# Exploring an antibody interface with a plasmid stabilization protein

The target was a bacterial plasmid stabilization protein: MTYCFHPAAEAEYLECIAWYESKRPGLGFTYLAEFERVMAVVCESPRRYSVEKGPDVRRIGMKRFPYNVLYRETAGAVQVLAVSHHRRRPQYWLGRL

The starting antibody Fv, numbered sequentially along each chain, was: VH: QVQLQESGPGLVKPSETLSLTCTVSGFSVSLFYLHWVRQAPGKGLEWLGVIYGSEYTTYNTPFTSRLTISVDTSKNQFSLKLSSVTAADTAVYYCARYENFYLLHWGQGTLVTVSS VL: EIVLTQSPDFQSVTPKEKVTITCRASQSNVLSFHWYQQKPDQSPKLLIKHVPTLQSGIPSRFSGSGSGTDFTLTINSLEAEDAATYYCQQYSNNRFTFGQGTKLEIK

Predicted structure:
């Protein structure tokens, strides 16, 4: 199964990559590599992880970074709805559904 | 499996509108960023633009006044229209699906010749 | 905006030799670099994504390296089927940019 981004989620992801790269050369690429690893696990077993908002929105944490990936399965793909810092207001992404 | 295929007229007259359609299978056009890229004979790859959904578009700067990319969700297709063509628009036109900053899935390409 | 300049434009090469192709970006605000192979009458094929990561199914004789504005594609032991044109590509500000291409031919 492959994944896609909601436009707002991609914007968040790009901002994170740029922010980490600005702190230390190569850190943004480490973040990108961790995100790819997380998405590989999600795409292999999309229903394995915690339900954030029933029945179809799920959450998985990034191990090395204080971020969660919010996603749903739709039309044969995993759609990333948010790349959310742990301190963001819960469910701020609801308008993306 | 993910597939993209370009279709449309192979010959277009100067000053007219070049119109191409990309038919996709294995995914929904509404969920992915979808790109057009062209290649003039013997030349390099030239990015034309991208669409997401029905209205989110970005076009390469030289094409902003002539290029329209659109989606037909009911047919699972997206299209390119390039107005006021000249011989310089003769190229192989590719549709492609965006992944994570790269284009992994490409159509076979279709040659469009602009000639009288 | 961002221009990618490849070097060389063309190279005639002998099988089993090491081949190096370079790509230089005009600015350093790049999020990622990628390499494609294109054979005559075929669509481009992704070789390297997010330098240095090799795409699935690509032979290990291909490798990518570099950072900042200077990136390299290396073919460590050239094979006859590697005769093709190679393109680098970057992404920034919702825009794709390709290098002008490097054509490799086998002697």
């Amino acid at each position: 199964m492959t994944y896609c981004f909601h436009p707002a989620a991609e914007a968040e992801y790009l901002e994170c990559i740029a922010w980490y790269e600005s702190k230390r050369p190569g850190l943004g690429f480490t973040y990108l590599a961790e995100f790819e690893r997380v998405m590989a696990v999600v795409c292999e077993s999309p229903r394995r992880y915690s339900v954030e908002k029933g029945p179809d929105v799920r959450r998985i944490g990034m191990k090395r970074f204080p971020y969660n990936v919010l996603y749903r399965e739709t039309a044969g793909a995993v759609q990333v709805l948010a790349v959310s810092h742990h301190r963001r207001r819960p469910q701020y992404w609801l308008g993306r559904l | 499996q993910v597939q993209l295929q370009e279709s449309g007229p192979g010959l277009v007259k100067p000053s007219e509108t070049l119109s191409l359609t990309c038919t996709v299978s294995g995914f929904s056009v509404s969920l992915f960023y979808l790109h057009w890229v062209r290649q003039a004979p013997g030349k390099g790859l030239e990015w034309l633009g991208v669409i997401y959904g029905s209205e989110y578009t970005t076009y390469n700067t030289p094409f902003t006044s002539r290029l329209t990319i659109s989606v037909d969700t009911s047919k699972n297709q997206f299209s390119l229209k390039l107005s006021s063509v000249t011989a310089a628009d003769t190229a192989v036109y590719y549709c492609a699906r965006y992944e994570n900053f790269y284009l992994l899935h490409w159509g076979q390409g279709t040659l469009v010749t602009v000639s009288s | 905006e961002i221009v990618l300049t490849q070097s060389p434009d063309f190279q005639s090469v002998t099988p089993k030799e090491k081949v190096t192709i370079t790509c230089r970006a005009s600015q350093s605000n790049v999020l990622s670099f990628h390499w494609y192979q294109q054979k005559p009458d075929q669509s481009p094929k992704l070789l390297i994504k997010h330098v240095p990561t090799l795409q699935s199914g690509i032979p290990s004789r291909f490798s990518g390296s570099g950072s900042g504005t200077d990136f390299t594609l290396t073919i460590n032991s050239l094979e006859a089927e590697d005769a093709a044109t190679y393109y680098c590509q970057q992404y920034s500000n919702n825009r794709f940019t390709f290098g002008q291409g490097t054509k490799l031919e086998i002697k």

Nothing here was measured: the structures were predicted, and every binding outcome was inferred from them.

## Heavy CDR1 and its neighbors

We began with heavy L31I, at a leucine that rested against target Thr74. The mutation was predicted to be tolerated, with no clear gain, so the starting antibody remained the working design. Isoleucine kept that contact and added target Cys4, apparently too small a difference to matter here.

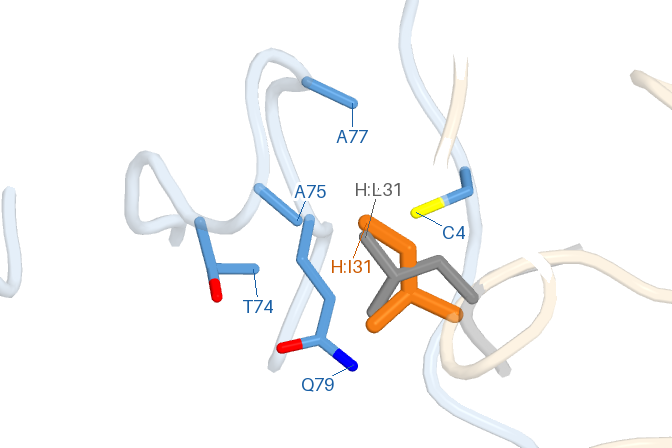
Heavy L31I is shown near target Cys4 and Thr74, with the old side chain gray, the new one orange and target residues blue. The close-ups each come from a single predicted structure, whose polar contacts are dashed; the discussion ignores those that don't recur across predictions.

Step 2 was heavy S28R+L31K. The serine had no steady partner, while the leucine touched target Thr74. Predicted binding was far weaker, and the pair was dropped. The antibody could not be placed reliably, so contacts offered no explanation, though two added positive charges may have suited this loop poorly.

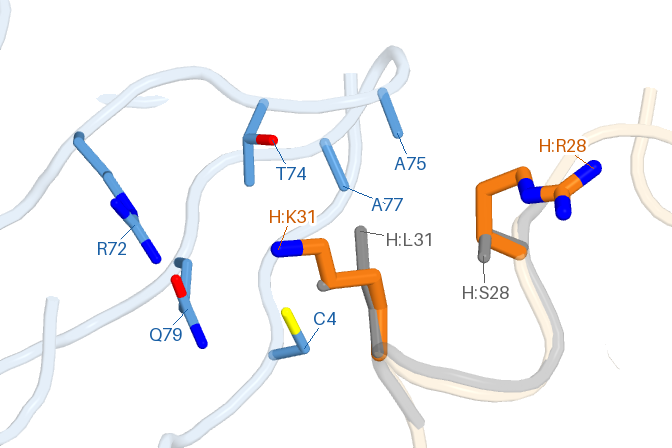
Heavy S28R+L31K is laid onto the earlier pose, near target Arg72 and Thr74.

Next came heavy L31T+Y52M, replacing side chains that lay against target Thr74 and Pro7, respectively. This variant was predicted to bind far worse and was set aside. Its position on the target was uncertain. Either mutation might have loosened the packing.

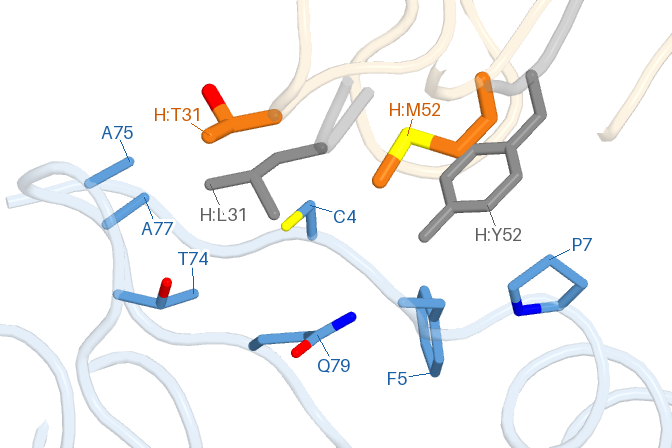
Heavy L31T+Y52M appears with target Pro7, Thr74 and Gln79.

In step 4, heavy F32H changed a ring nestled against target Tyr3, Cys4 and Ala77, all strand residues. It was predicted to destabilize the complex greatly, and phenylalanine stayed. No dependable arrangement emerged. The smaller, more polar histidine perhaps gave up packing without gaining anything in return.

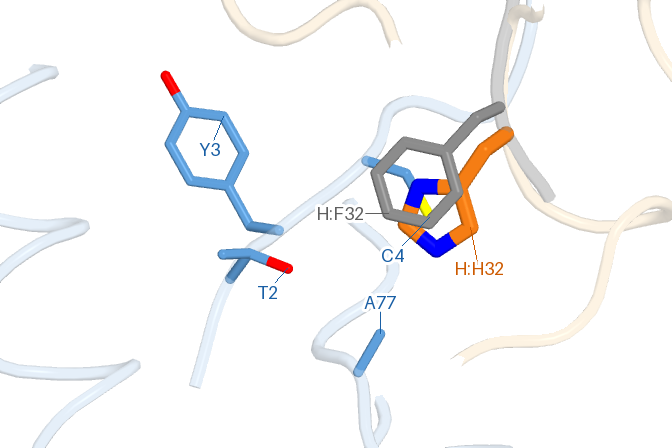
Heavy F32H is drawn beside target Tyr3, Cys4 and Ala77.

## The loops facing the target's helices

Step 5 combined heavy Y98R + light S32L. The tyrosine, in CDR3, touched and hydrogen-bonded to target Glu10, while the CDR1 serine had no steady contact. The pair was predicted to boost binding greatly and became the working design.

Heavy Arg98 formed a salt bridge with Glu10, and the new light-chain leucine met the target's own Leu32. Heavy Tyr102 also gained contact with target Glu36, while heavy Phe101 lost target Ile17 and Leu32. Charge pairing and nonpolar packing were both plausible benefits, but this step could not separate them.

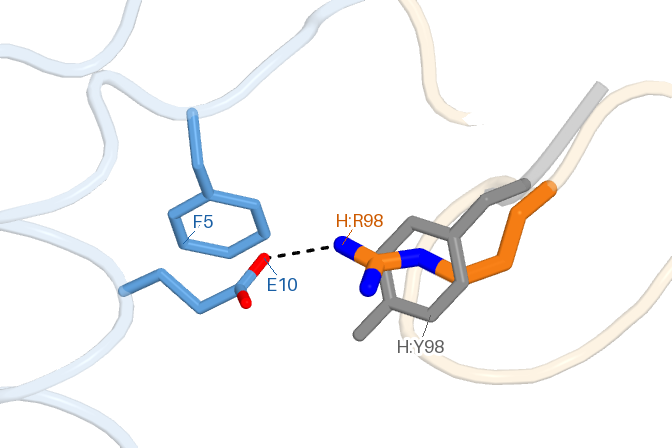
Heavy Y98R is shown with target Phe5 and Glu10.

From there, heavy R98T + light N94R replaced the arginine paired with target Glu10 and an asparagine with no steady partner. The combination was predicted to be very damaging and was discarded. The model settled on no trustworthy placement. A likely cause was that threonine, short and neutral, could not replace the salt bridge.

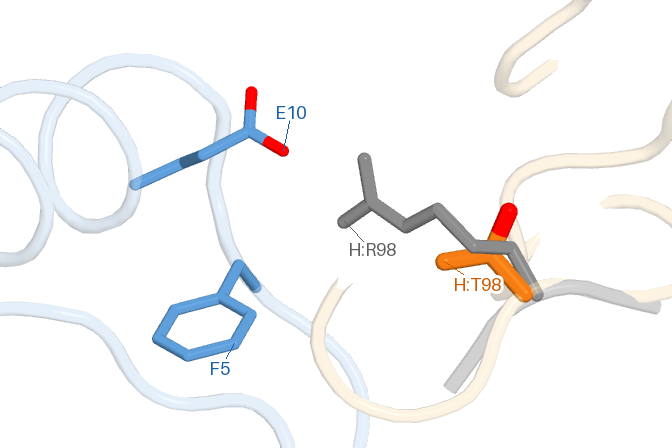
Heavy R98T is seen near target Phe5 and Glu10.

Step 7 was heavy F101Y + light L31I. The phenylalanine lay against target Glu10, Tyr13 and Leu14, and the leucine against target Ile17, Ala18 and Glu21. Predicted binding was much weaker, so neither mutation was kept.

Tyrosine retained those neighbors and added a hydrogen bond to Glu10, while isoleucine traded Ala18 for target Phe29. These contacts did not explain the loss. Burying a hydroxyl or changing the side chain's branching may have carried a cost.

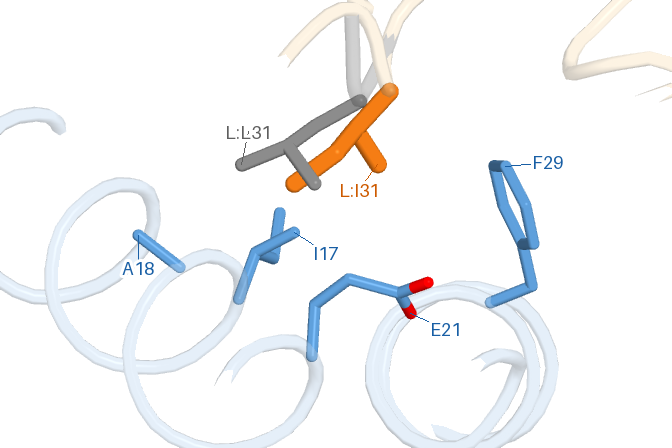
Light L31I is drawn with target Ile17, Ala18, Glu21 and Phe29.

Heavy Y52R+Y102L then replaced two tyrosines, the first touching target Pro7 and the second touching and hydrogen-bonding to target Glu36. The pair was predicted to diminish binding and was left behind. Arg52 kept Pro7 and bonded to the backbone of target Phe5, but Leu102 made no steady contact. Heavy Asn100 and light His50 also lost their packing against Glu36, suggesting that loosening there outweighed the new bond.

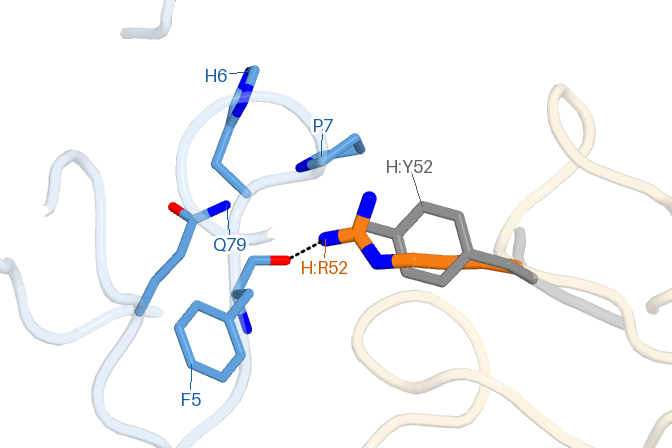
Heavy Y52R appears beside target Phe5 and Pro7.

## Around target Glu10 and Glu36

Step 9, heavy R98S, changed only the arginine bridging to target Glu10. The variant was predicted to bind far worse, and arginine stayed. The complex could not be modelled with confidence, probably because serine had neither the reach nor the charge to engage the glutamate.

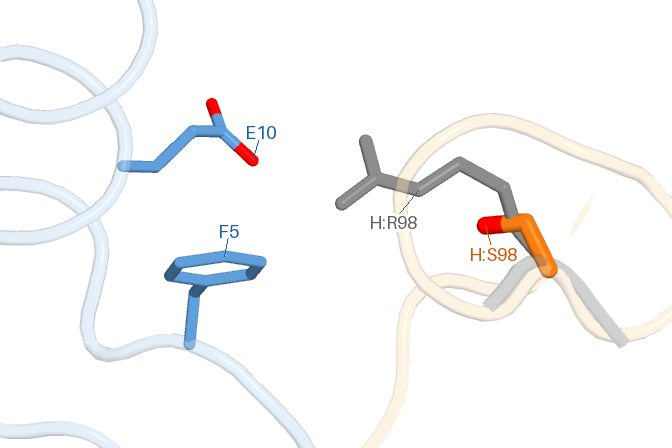
Heavy R98S is shown near target Phe5 and Glu10.

Heavy R98D + light L31I altered the same arginine, along with the leucine touching target Ile17, Ala18 and Glu21. Together they were predicted to destabilize the complex severely, and both were dropped. No reliable geometry was available, but aspartate would presumably have brought a negative charge toward the negative Glu10.

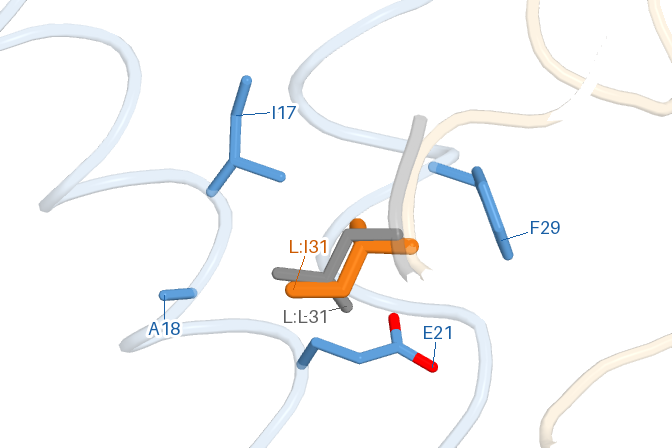
Light L31I is seen alongside target Ile17, Ala18 and Glu21.

In step 11, heavy R98Y returned the salt-bridge partner of target Glu10 to tyrosine. Predicted binding was far weaker, so the working design held. Tyrosine again touched and hydrogen-bonded to Glu10, and light His50 lost its packing against target Glu36. Because light Leu32 remained, this comparison isolated the arginine's value: a neutral hydrogen bond seemed a poor substitute for a charge pair.

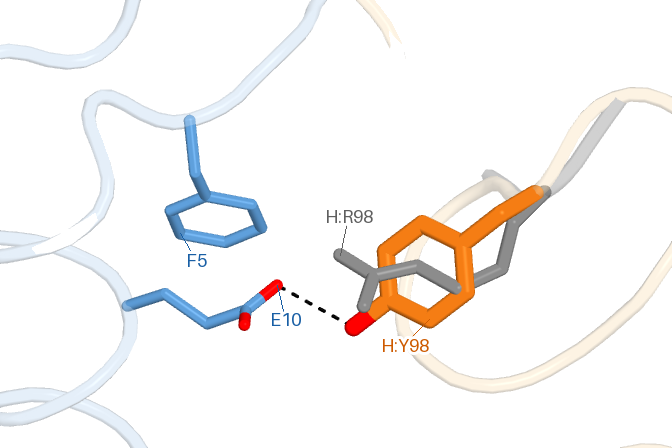
Heavy R98Y is drawn with target Phe5 and Glu10.

Step 12, heavy T58Y + light L32S, changed a threonine with no steady contact and the leucine resting on target Leu32. The variant was predicted to bind worse and was not retained. Heavy Tyr58 found no partner, the serine only grazed target Phe29 and Leu32, and light Leu31 lost target Glu21. Reduced nonpolar packing was the likelier cause, although T58Y could have contributed.

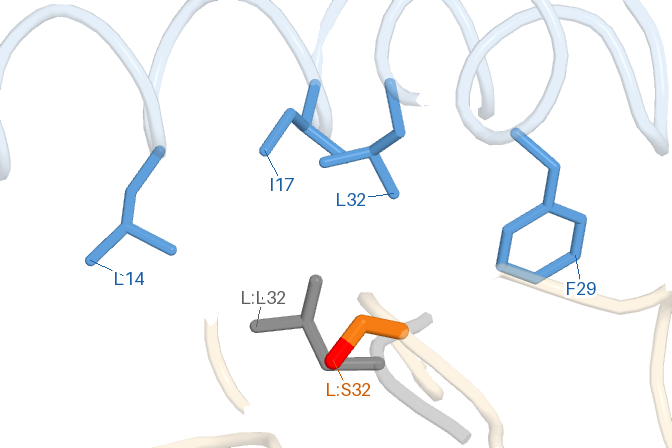
Light L32S appears with target Phe29 and Leu32.

Heavy N100D+Y102H followed. Both original residues hydrogen-bonded to target Glu36, and the asparagine also bonded to target Tyr13. The pair was predicted to diminish binding sharply and was discarded. Asp100 bonded to target Tyr3 but sat close to Glu36, while His102 had no steady partner. Repulsion between the acids and the lost bonds probably outweighed a new bond from light His50 to Glu36.

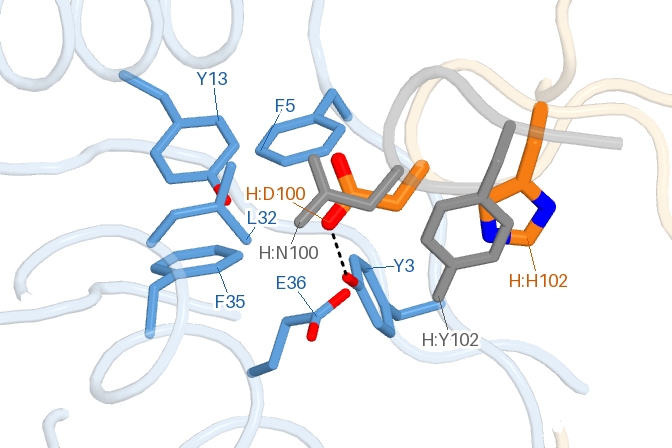
Heavy N100D+Y102H is shown with target Tyr3, Tyr13 and Glu36.

## CDR1 and CDR3 of both chains

Step 14, heavy F32N+R98T, replaced the ring against target Tyr3, Cys4 and Ala77 and the arginine paired with target Glu10. It was predicted to be highly damaging, and the working design was unchanged. No credible binding mode emerged. Two short, neutral side chains likely left both sites poorly engaged.

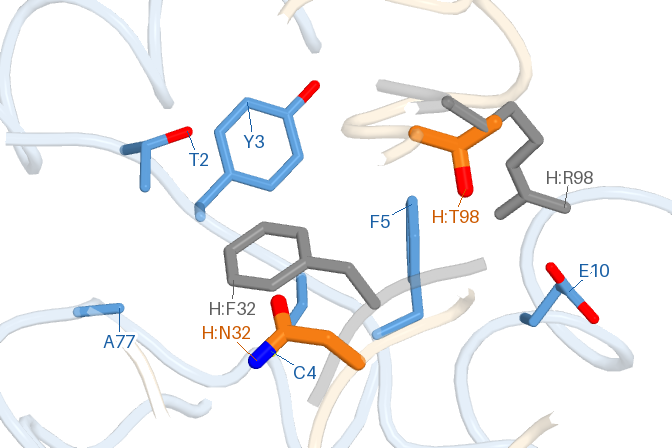
Heavy F32N+R98T is drawn near target Tyr3, Cys4, Glu10 and Ala77.

Heavy F32H + light L32T changed that ring again, together with the leucine contacting target Leu32. Predicted binding was far weaker, and neither was carried forward. The antibody's placement was uncertain. Histidine alone had fared similarly in step 4, so the threonine's share could not be judged.

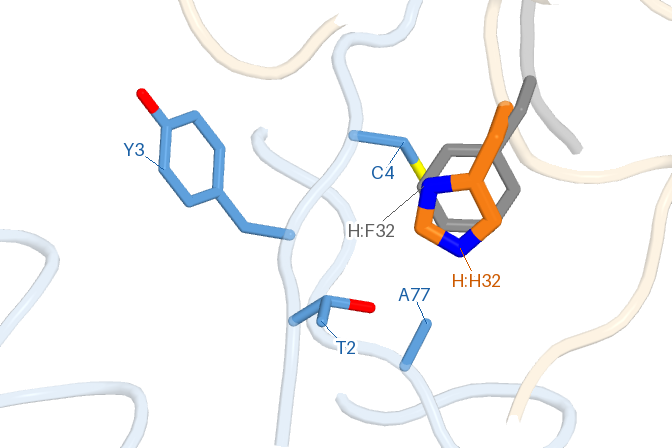
Heavy F32H is seen with target Thr2, Tyr3, Cys4 and Ala77.

Step 16 was heavy R98P + light L31F, at the arginine bridging to target Glu10 and the leucine against target Ile17, Ala18 and Glu21. The pair was predicted to destabilize the complex greatly and was dropped. Phenylalanine kept the leucine's partners, but proline made no steady contact, and heavy Tyr102 lost its packing on target Glu36. The missing salt bridge was the simplest explanation.

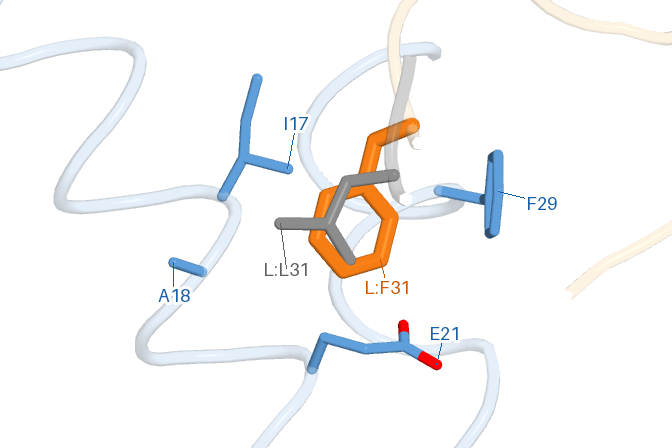
Light L31F appears beside target Ile17, Ala18 and Glu21.

Heavy F32R then replaced the phenylalanine lying against target Tyr3, Cys4 and Ala77. This mutation was predicted to be advantageous and joined the working design.

Arginine exchanged that packing for a hydrogen bond to target Thr2, and other contacts shifted. Heavy Tyr33 bonded to the backbone of target Phe5, heavy Tyr52 bonded to target Gln79, and heavy Tyr56 met target Pro7. Meanwhile, heavy Arg97 and Asn100 lost their bonds to target Thr2 and Tyr13, respectively. Unlike histidine, the long, flexible arginine may have allowed a better overall fit.

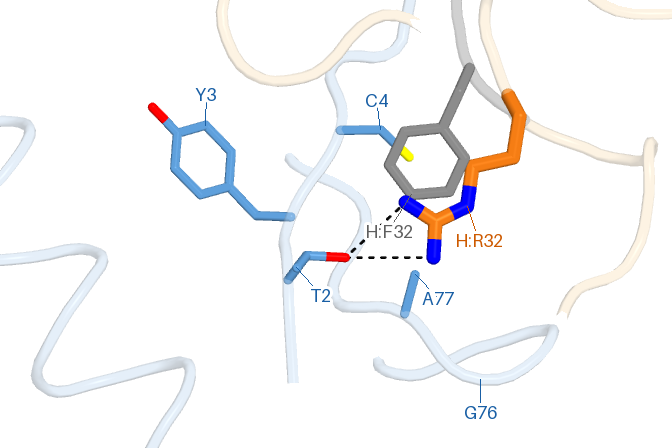
Heavy F32R is shown with target Thr2, Tyr3, Cys4 and Ala77.

Step 18 combined heavy L31I + light N94R. The leucine touched target Thr74, and the asparagine only brushed target Glu10. Predicted binding was stronger, and both mutations were kept. Isoleucine contacted target Cys4, Thr74 and Ala75, while the arginine had no steady partner. Broader packing was a plausible reason, but L31I alone had made little difference in the starting antibody, so neither mutation could take sole credit.

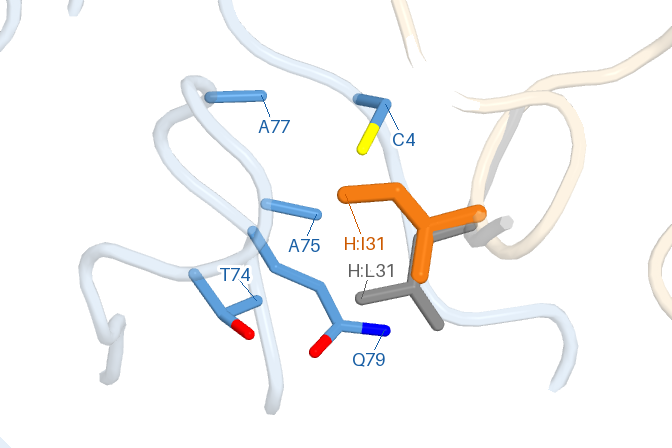
Heavy L31I is drawn near target Cys4, Thr74 and Ala75.

## The interface as a whole

The best design overall carried heavy L31I+F32R+Y98R and light S32L+N94R: VH: QVQLQESGPGLVKPSETLSLTCTVSGFSVSIRYLHWVRQAPGKGLEWLGVIYGSEYTTYNTPFTSRLTISVDTSKNQFSLKLSSVTAADTAVYYCARRENFYLLHWGQGTLVTVSS VL: EIVLTQSPDFQSVTPKEKVTITCRASQSNVLLFHWYQQKPDQSPKLLIKHVPTLQSGIPSRFSGSGSGTDFTLTINSLEAEDAATYYCQQYSNRRFTFGQGTKLEIK

It was predicted to bind far better than the starting antibody, with a confidently modelled interface.

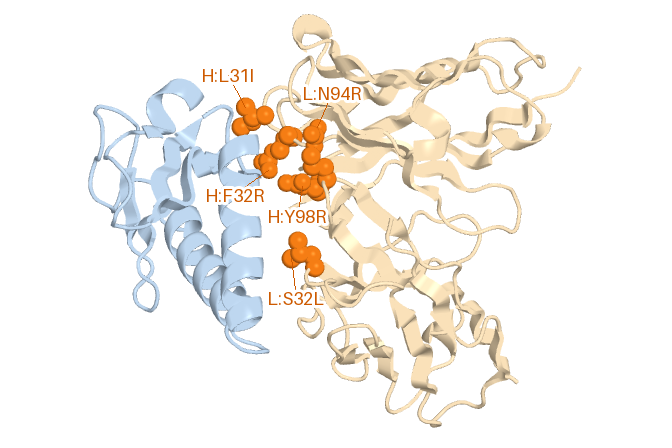
The whole final complex shows the target in pale blue and the antibody in pale orange, with side chains that differ from the start as orange spheres.

So what did this target want? Most clearly, the predictions favored arginine at heavy 98, long and positive enough to pair with target Glu10. Along the target's strands, they favored a branched nonpolar residue at heavy 31 and arginine at heavy 32, with heavy Tyr33 and Tyr52 supplying hydrogen bonds. Against the helices, the best design kept the nonpolar heavy Phe101 and light Leu31. Paired mutations also argued for keeping heavy Asn100, heavy Tyr102 and light Leu32, although the last two were not steady contacts in the final model.

The predictions argued against short or neutral residues at heavy 98, histidine at heavy 32 and, more tentatively, acidic side chains near target Glu10 or Glu36.